# Substitutions in a minibinder against a bacterial RNase H domain protein

The target, a bacterial RNase H type-1 domain-containing protein: MNFIIYTDGASRGNPGQSACGIVIQSPDGVIWVQDGKYLGITTNNVAEYHAVLWACQRLISDFTKHLPTSVEFRLDSLLLASQLSGKYKVKNANLQVLHQQIKELEKNLGQVTYNYTPRANNFLADKMANMVLDKQLSA

The starting design, an 83-residue minibinder: QNSYTPRDPGSLIYMRMSRADAERFRREYGADYQVVPPDVARALGMGDDDDPDYVVIEMEATPENIDKGIAMYKELLERRRRQ

Computed backbone of the complex, before any changes:
């Protein structure tokens, strides 16, 4: 199975109330997962890394009989895509922990790539993250 | 046949296929899906070509439905390669 994954981290303040959103698709446009997760108080970069980590976890847990041969992550942050691609060093200690966790899970996912995508193309992942924040903050 | 009941997002699979393939998916795979309205399909980015022979189906993302969906998806890919 080949997957395309859109991820987004949303934060209301930096730091602030945060959530992540993920969309797991096939190249031909099937949507297998679209979901959001509340993260509590953190930064937008930590939230974006949590979205990638959570997508890796969902692939392993929800697709145990159909593990990927390839995964293309699409992020609306060029810095984070470059860090996860190994083009930039990760200096922040909290991001280093998440980065290491992501790299460990990648071993189960075949060929993994990280590409920048404009925010307009990331609308479903953005929607999932913001829906979770809206629900959490209206309670 | 045309009824659609909105469900909570975050636990749904969406697939685009011909109406004939959707009927076969229900008949042969026992798939339990809804056909989404065109405005919902457009909001997902799946309805832009306006082909009347194609529908977008929606079903719960359970492990069983993921397995059925993948089986159908692989069959549709194989048929496309032969054309």
């Amino acid at each position: 199975m080949n997957f395309i994954i859109y991820t987004d981290g949303a934060s209301r303040g930096n730091p602030g109330q945060s959530a992540c959103g993920i969309v797991i698709q096939s190249p031909d446009g099937v949507i297998w997962v679209q979901d959001g997760k509340y993260l509590g108080i953190t930064t937008n970069n930590v939230a974006e890394y949590h979205a990638v980590l959570w997508a890796c976890q969902r692939l392993i847990s929800d697709f145990t009989k159909h593990l990927p041969t390839s995964v293309e992550f699409r992020l609306d942050s060029l810095l984070l895509a470059s860090q996860l691609s190994g083009k930039y060093k990760v200096k922040n200690a909290n991001l280093q922990v998440l980065h290491q966790q992501i790299k460990e899970l990648e071993k189960n996912l075949g060929q993994v790539t990280y590409n920048y995508t404009p925010r307009a193309n990331n609308f479903l992942a953005d929607k999932m993250a913001n829906m979770v924040l809206d629900k959490q903050l209206s309670a | 046949q045309n009824s659609y009941t909105p469900r909570d997002p975050g636990s749904l699979i969406y697939m685009r296929m011909s109406r004939a393939d959707a009927e076969r998916f229900r008949r042969e795979y026992g798939a339990d899906y809804q056909v989404v309205p065109p405005d919902v399909a457009r909001a997902l980015g799946m309805g832009d070509d306006d082909d009347p022979d194609y529908v977008v189906i929606e079903m719960e993302a359970t492990p069983e439905n993921i397995d059925k969906g993948i089986a159908m998806y692989k069959e549709l890919l194989e048929r496309r390669r032969r054309q």

The site centres on the target's strand residues Val30 to Asp35, with Met1, Ser26 and Asp28 nearby. It extends to Arg58, Asp62, Phe63, Lys65 and His66, and to a helix carrying Phe123 and Leu124. All structures here are computed, and every effect on binding is a model's judgement of the interface, not a measurement. Each trial makes one substitution in the best design so far and is compared with that design.

1. What happens when binder leucine 12 goes to proline? Leu12, in the first strand, only grazes target Ile31 and Trp32. The variant ranks lower and is set aside. The binder shifts on the target, with Pro12 brushing Ile31 and Gln34. Proline's constrained backbone probably suits this strand poorly.

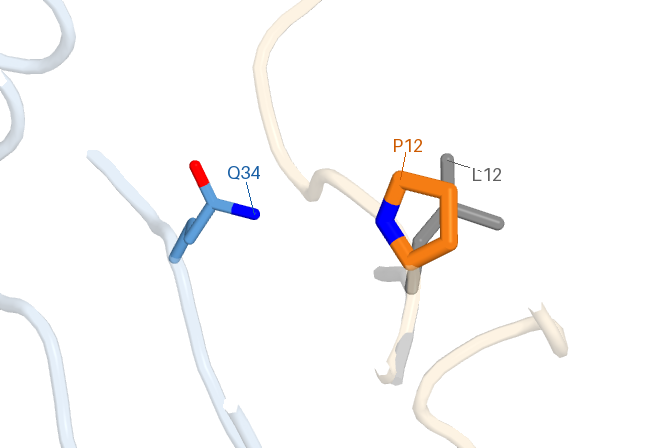
Leucine 12 to proline near target Gln34, with the old side chain gray, the new one orange and target residues blue. Dashes in these pictures mark polar contacts in a single prediction; the text counts only contacts that most of the models share.

2. How does binder tyrosine 73 to phenylalanine fare? From the third helix, Tyr73 rests against target Met1, Ser26, Asp28, Val30 and Trp32 and hydrogen-bonds to Asp28. The substitution is predicted to be harmful. The model cannot place this variant with confidence, so its contacts are unknown, though the missing hydroxyl is a plausible cause.

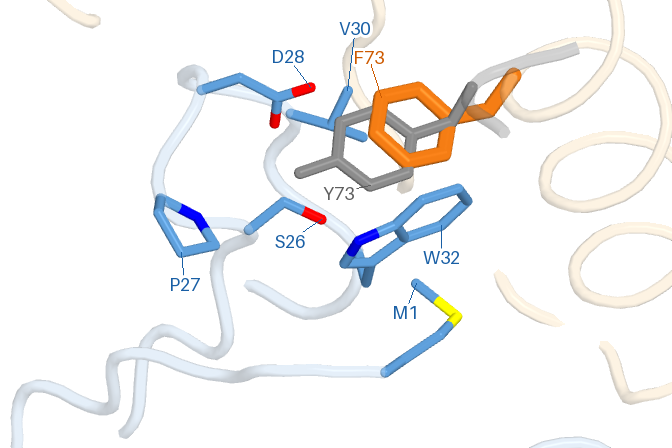
Tyrosine 73 to phenylalanine, with target Met1, Ser26, Asp28, Val30 and Trp32.

3. What does binder proline 9 to valine do? Pro9, in the loop before the first strand, lies against target Met128 and Met131. The variant scores far above the start and becomes the best design so far. Val9 keeps only the Met131 contact, and binder Met15 leaves target Val30. However, binder Ser11 now nestles against target Asp35 and hydrogen-bonds to it and to Arg58. Removing proline's ring may let the loop settle into this polar patch.

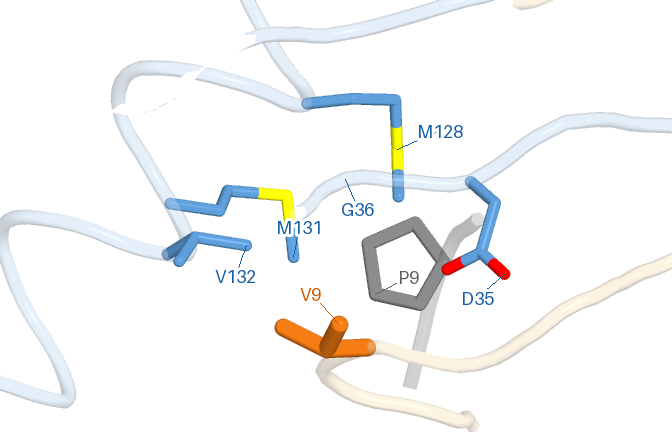
Proline 9 to valine, with the old binder laid onto the new pose and target Asp35, Met128 and Met131 drawn.

4. What follows from binder serine 11 to histidine? This loop serine hydrogen-bonds to target Asp35 and Arg58. By the model, the variant is far less likely to bind. His11 holds Asp35 but not Arg58. Binder Leu12 also loses the backbone hydrogen bond it makes with target Gln34 in the Val9 design. The ring may be too bulky to sit as serine does.

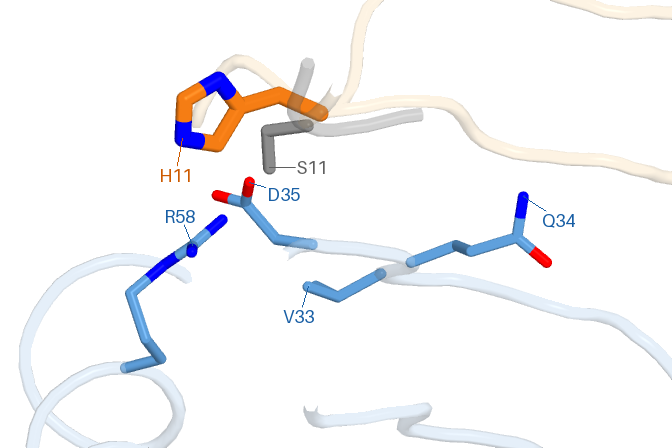
Serine 11 to histidine, with target Gln34, Asp35 and Arg58.

5. How is binder aspartate 8 to asparagine received? Asp8, in the same loop, makes only glancing contact with target Met131. The substitution is predicted to be very damaging. Asn8 touches Met131 just as lightly, yet the backbone bond from binder Leu12 to target Gln34 disappears. Position 8's own contacts do not explain the result.

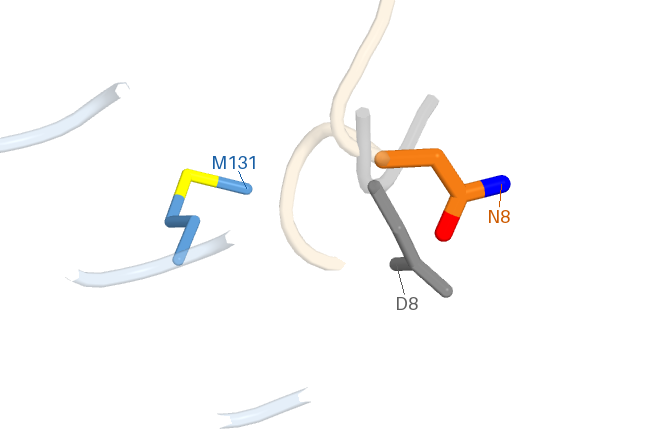
Aspartate 8 to asparagine beside target Met131.

6. What comes of binder leucine 12 to asparagine? Leu12 pairs with target Gln34 through its backbone. This variant ranks far lower. Asn12 merely skims target Ile31 through Gln34, the pairing is gone, and binder Ser11 loses its hydrogen bonds to target Asp35 and Arg58. The side chain seems to influence where the backbone lies.

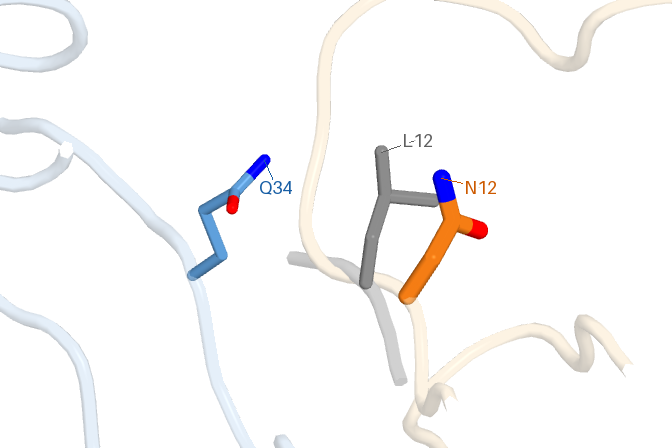
Leucine 12 to asparagine near target Gln34.

7. And binder leucine 12 to serine? The starting point is again Leu12's backbone bond to target Gln34. Serine scores far below leucine. It brushes target Ile31 and Trp32 without making that bond, and binder Ser11 lets go of target Asp35. A small polar side chain may leave this end of the strand poorly supported.

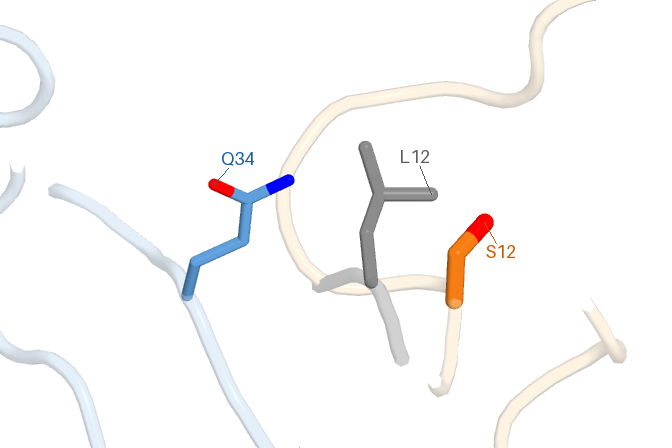
Leucine 12 to serine near target Gln34.

8. What about binder leucine 12 to methionine? This keeps a hydrophobic side chain on the residue that pairs with target Gln34. The substitution is predicted to be very harmful. Met12 only grazes target Ile31, Trp32 and Gln34, and binder Ala61 loses contact with target Val33. Hydrophobicity alone appears insufficient, so leucine's branched shape may matter.

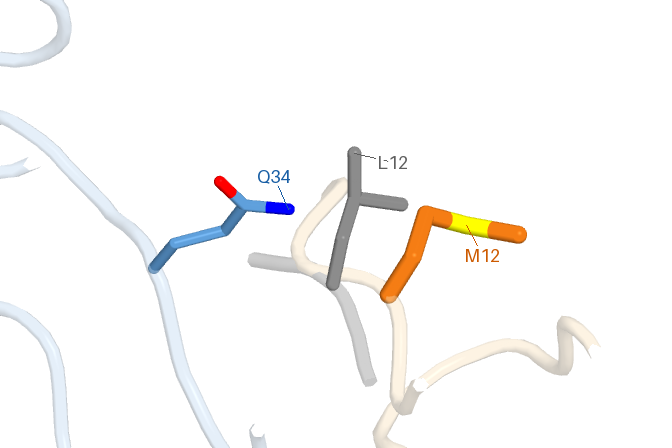
Leucine 12 to methionine near target Gln34.

9. What is the effect of binder aspartate 67 to tyrosine? Asp67, in the third helix, forms a salt bridge with target Lys65 and a hydrogen bond to His66. The model makes the variant much less likely to bind. Tyr67 leans on His66 but makes neither polar link, and binder Leu12 loses its bond to target Gln34. A neutral ring is probably a poor replacement for a carboxylate facing lysine.

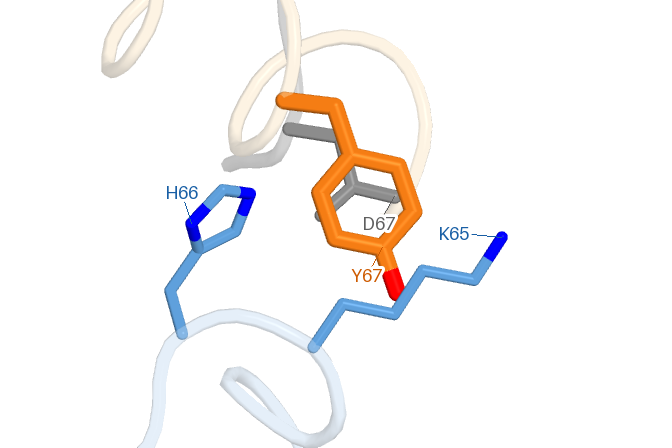
Aspartate 67 to tyrosine, with target Lys65 and His66.

10. How does binder tyrosine 73 to phenylalanine fare with Val9 present? Tyr73 still touches target Met1, Ser26, Asp28, Val30 and Trp32 and hydrogen-bonds to Asp28. The variant ranks far lower. Phe73 stays against Asp28, Val30 and Trp32 but loses the hydrogen bond and the contacts with Met1 and Ser26. Since the two side chains differ only by a hydroxyl, that group likely anchors the ring.

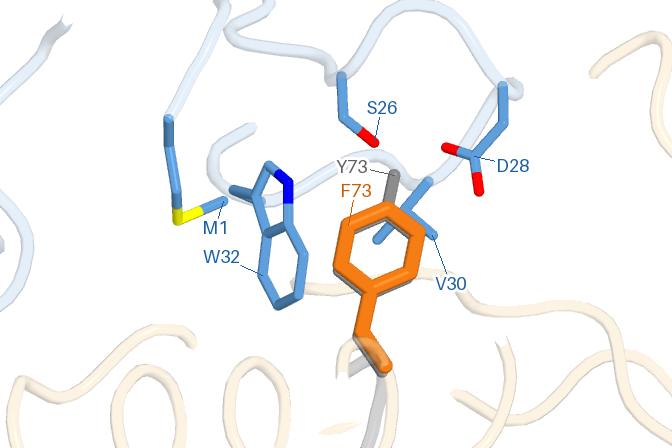
Tyrosine 73 to phenylalanine in the Val9 design, with target Met1, Ser26, Asp28, Val30 and Trp32.

11. What does binder leucine 12 to proline do with Val9 present? Unlike in the starting design, Leu12 here has a backbone bond to target Gln34. The substitution is predicted to be highly damaging. Pro12 rests on Gln34 without that bond, and binder Ser11 trades its hydrogen bonds to target Asp35 and Arg58 for one to the Gln34 backbone. Proline has no amide hydrogen, which probably compounds the loss of leucine's shape.

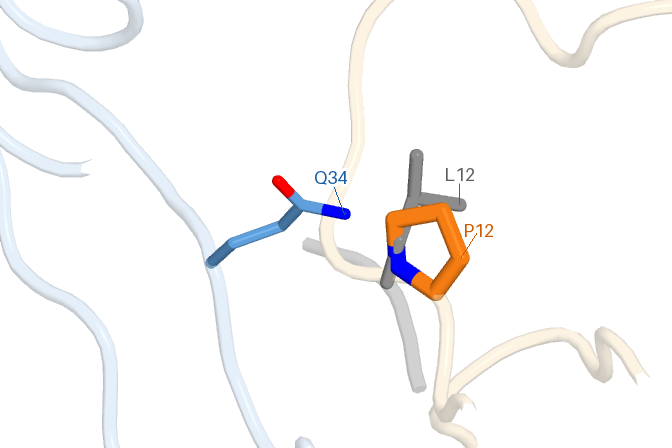
Leucine 12 to proline in the Val9 design, near target Gln34.

12. Where does binder aspartate 8 to serine lead? Asp8 has just its faint contact with target Met131. The variant scores far below the best design so far. Ser8 has no lasting contact with the target, and the hydrogen bonds from binder Ser11 to target Asp35 and from binder Leu12 to target Gln34 both go. As asparagine also ranks lower, aspartate's charge may help shape the loop, though the contacts do not show how.

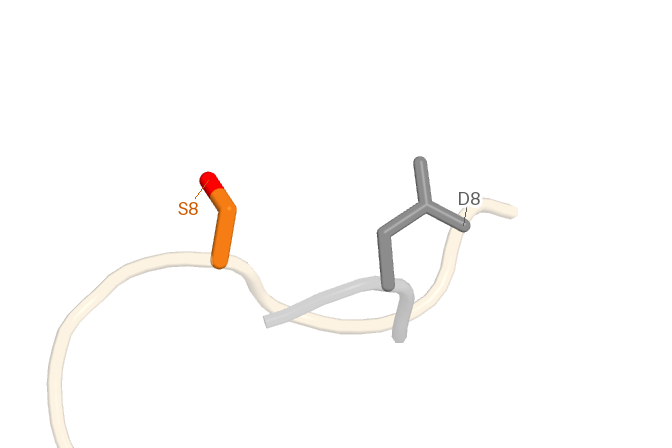
Aspartate 8 to serine, with the old binder laid onto the new pose and no target residue close enough to draw.

13. How does binder serine 11 to arginine turn out? Ser11 links target Asp35 and Arg58, which carry opposite charges. By the model, binding becomes far less likely. Arg11 forms a salt bridge with Asp35 but brings its positive charge close to Arg58, and binder Leu12 loses its pairing with target Gln34. Repulsion and bulk probably outweigh the new bridge.

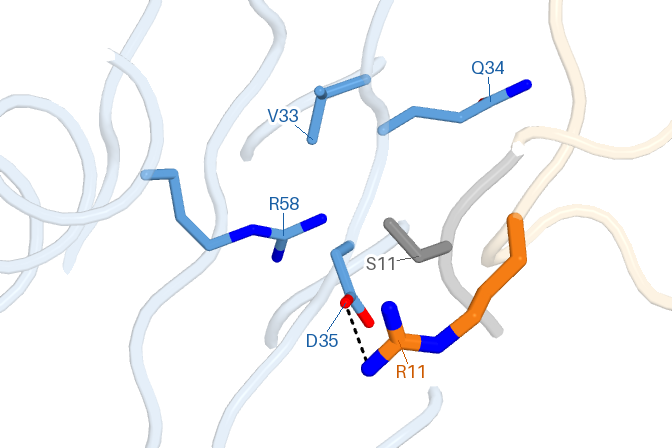
Serine 11 to arginine, with target Gln34, Asp35 and Arg58.

14. What happens with binder tyrosine 14 to proline? Tyr14, in the first strand, lies against target Ile31 and hydrogen-bonds to it backbone to backbone. The variant ranks far lower. Pro14 keeps no stable hold on the target, and binder Met15 leaves target Trp32. Proline removes both the aromatic ring and the amide hydrogen, and either loss could contribute.

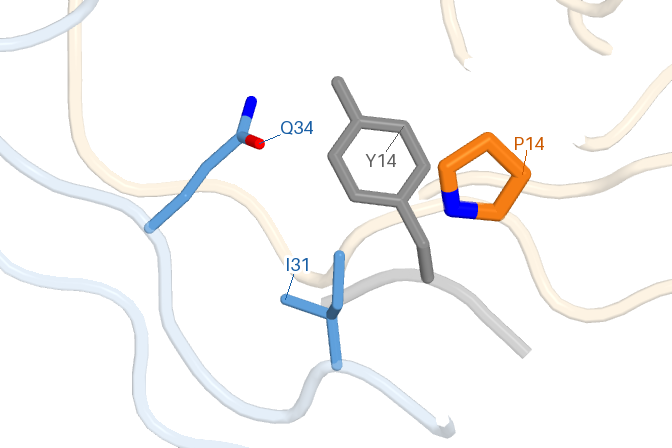
Tyrosine 14 to proline, with target Ile31 and Gln34.

15. What of binder leucine 12 to glycine? This removes the side chain from the residue whose backbone pairs with target Gln34. The substitution is predicted to be strongly harmful. Gly12 only skims target Ile31 through Gln34, and binder Ser11 loses target Asp35 and Arg58. All the replacements at position 12 break the pairing, suggesting that leucine holds this stretch in place.

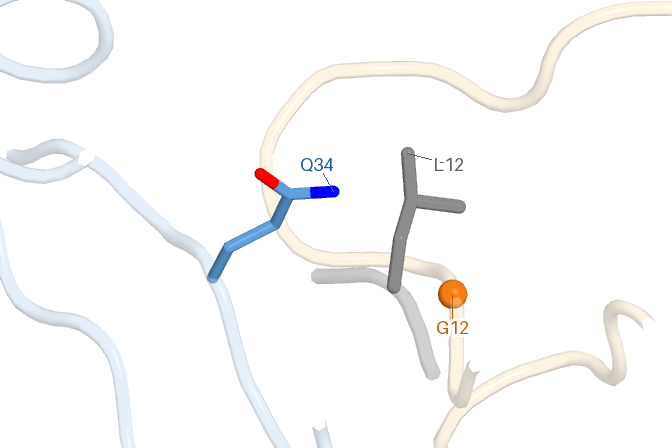
Leucine 12 to glycine near target Gln34.

16. What results from binder alanine 43 to proline? Ala43, in the second helix, lightly touches target Phe123 and Leu124. The substitution is predicted to be tolerated, ranking about the same, and is not carried forward. Pro43 makes the same light contacts, while binder Leu44 gains contact with target Leu124 and binder Met46 with target Val30. This peripheral position seems to contribute little.

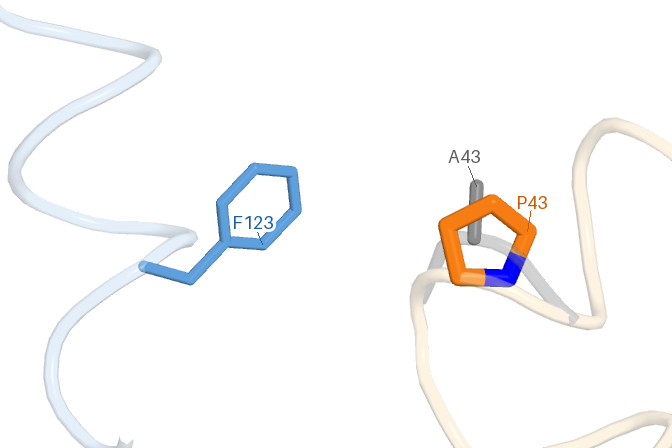
Alanine 43 to proline beside target Phe123.

17. How does binder serine 11 to alanine compare? This removes only the hydroxyl from the residue that hydrogen-bonds to target Asp35 and Arg58. Alanine scores far below serine. Ala11 rests on target Val33 instead, both hydrogen bonds vanish, and binder Leu12 loses its bond to target Gln34. Together with histidine and arginine, this suggests the spot needs a side chain that is both small and polar.

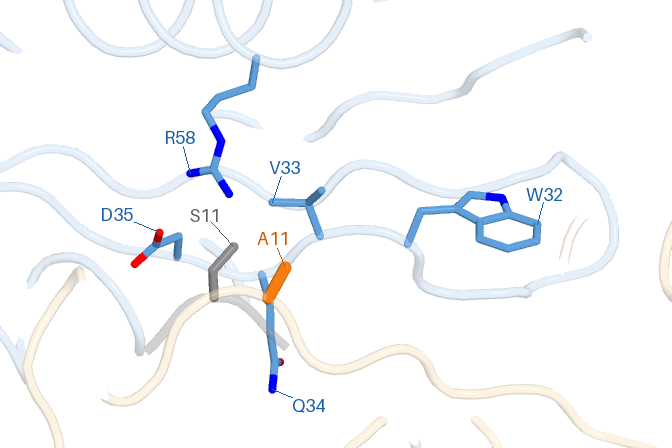
Serine 11 to alanine, with target Val33, Gln34, Asp35 and Arg58.

18. What does binder isoleucine 13 to methionine bring? Ile13, in the first strand, sits against target Trp32. The substitution is predicted to be advantageous, and the variant becomes the best design so far. Met13 also sits against Trp32, while binder Met15 no longer does. A flexible, unbranched chain may fit the indole ring better, but the contacts alone do not explain the gain.

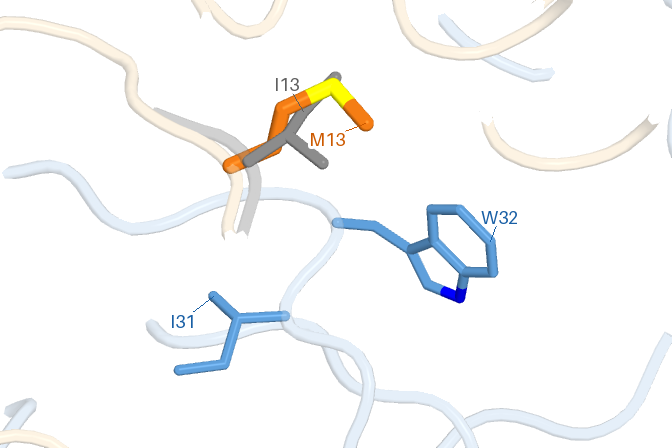
Isoleucine 13 to methionine, with target Ile31 and Trp32.

The best design overall carries proline 9 to valine and isoleucine 13 to methionine. It ranks far above the start, and its interface is predicted with confidence.

Its sequence: QNSYTPRDVGSLMYMRMSRADAERFRREYGADYQVVPPDVARALGMGDDDDPDYVVIEMEATPENIDKGIAMYKELLERRRRQ

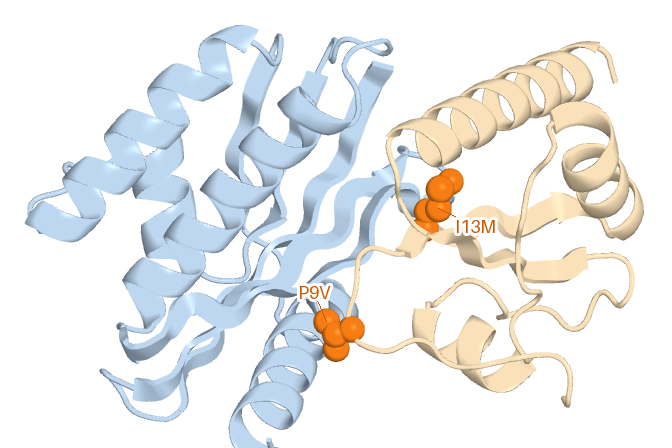
The final complex, with the target pale blue, the binder pale orange and the side chains that differ from the start as orange spheres.

The predictions favor a binder strand that pairs with the target's strand, binder Leu12 with target Gln34 and binder Tyr14 with target Ile31. Between them, binder position 13 presents a hydrophobic side chain to target Trp32, with methionine preferred to isoleucine. In the preceding binder loop, the model favors aspartate at 8, valine over proline at 9, and serine at 11, small and polar enough to link target Asp35 and Arg58.

On the binder's third helix, the predictions favor an acidic side chain at 67, facing target Lys65 and His66. They also favor tyrosine at 73, with its ring on target Val30 and Trp32 and its hydrogen bond to Asp28. Binder Ile66 and Ile70 add hydrophobic contact around target Phe63, as Leu44 does at target Leu124 and Met46 at target Ile31, though these positions are untested.

The predictions argue against proline at binder positions 12 and 14, although it is tolerated at 43. They also disfavor bulk, positive charge or a missing hydroxyl at 11, and the loss of the charge at 67 or the hydroxyl at 73. Even mild substitutions at Asp8 and Leu12 are predicted to be costly, so a side chain with little direct contact is not necessarily free to change.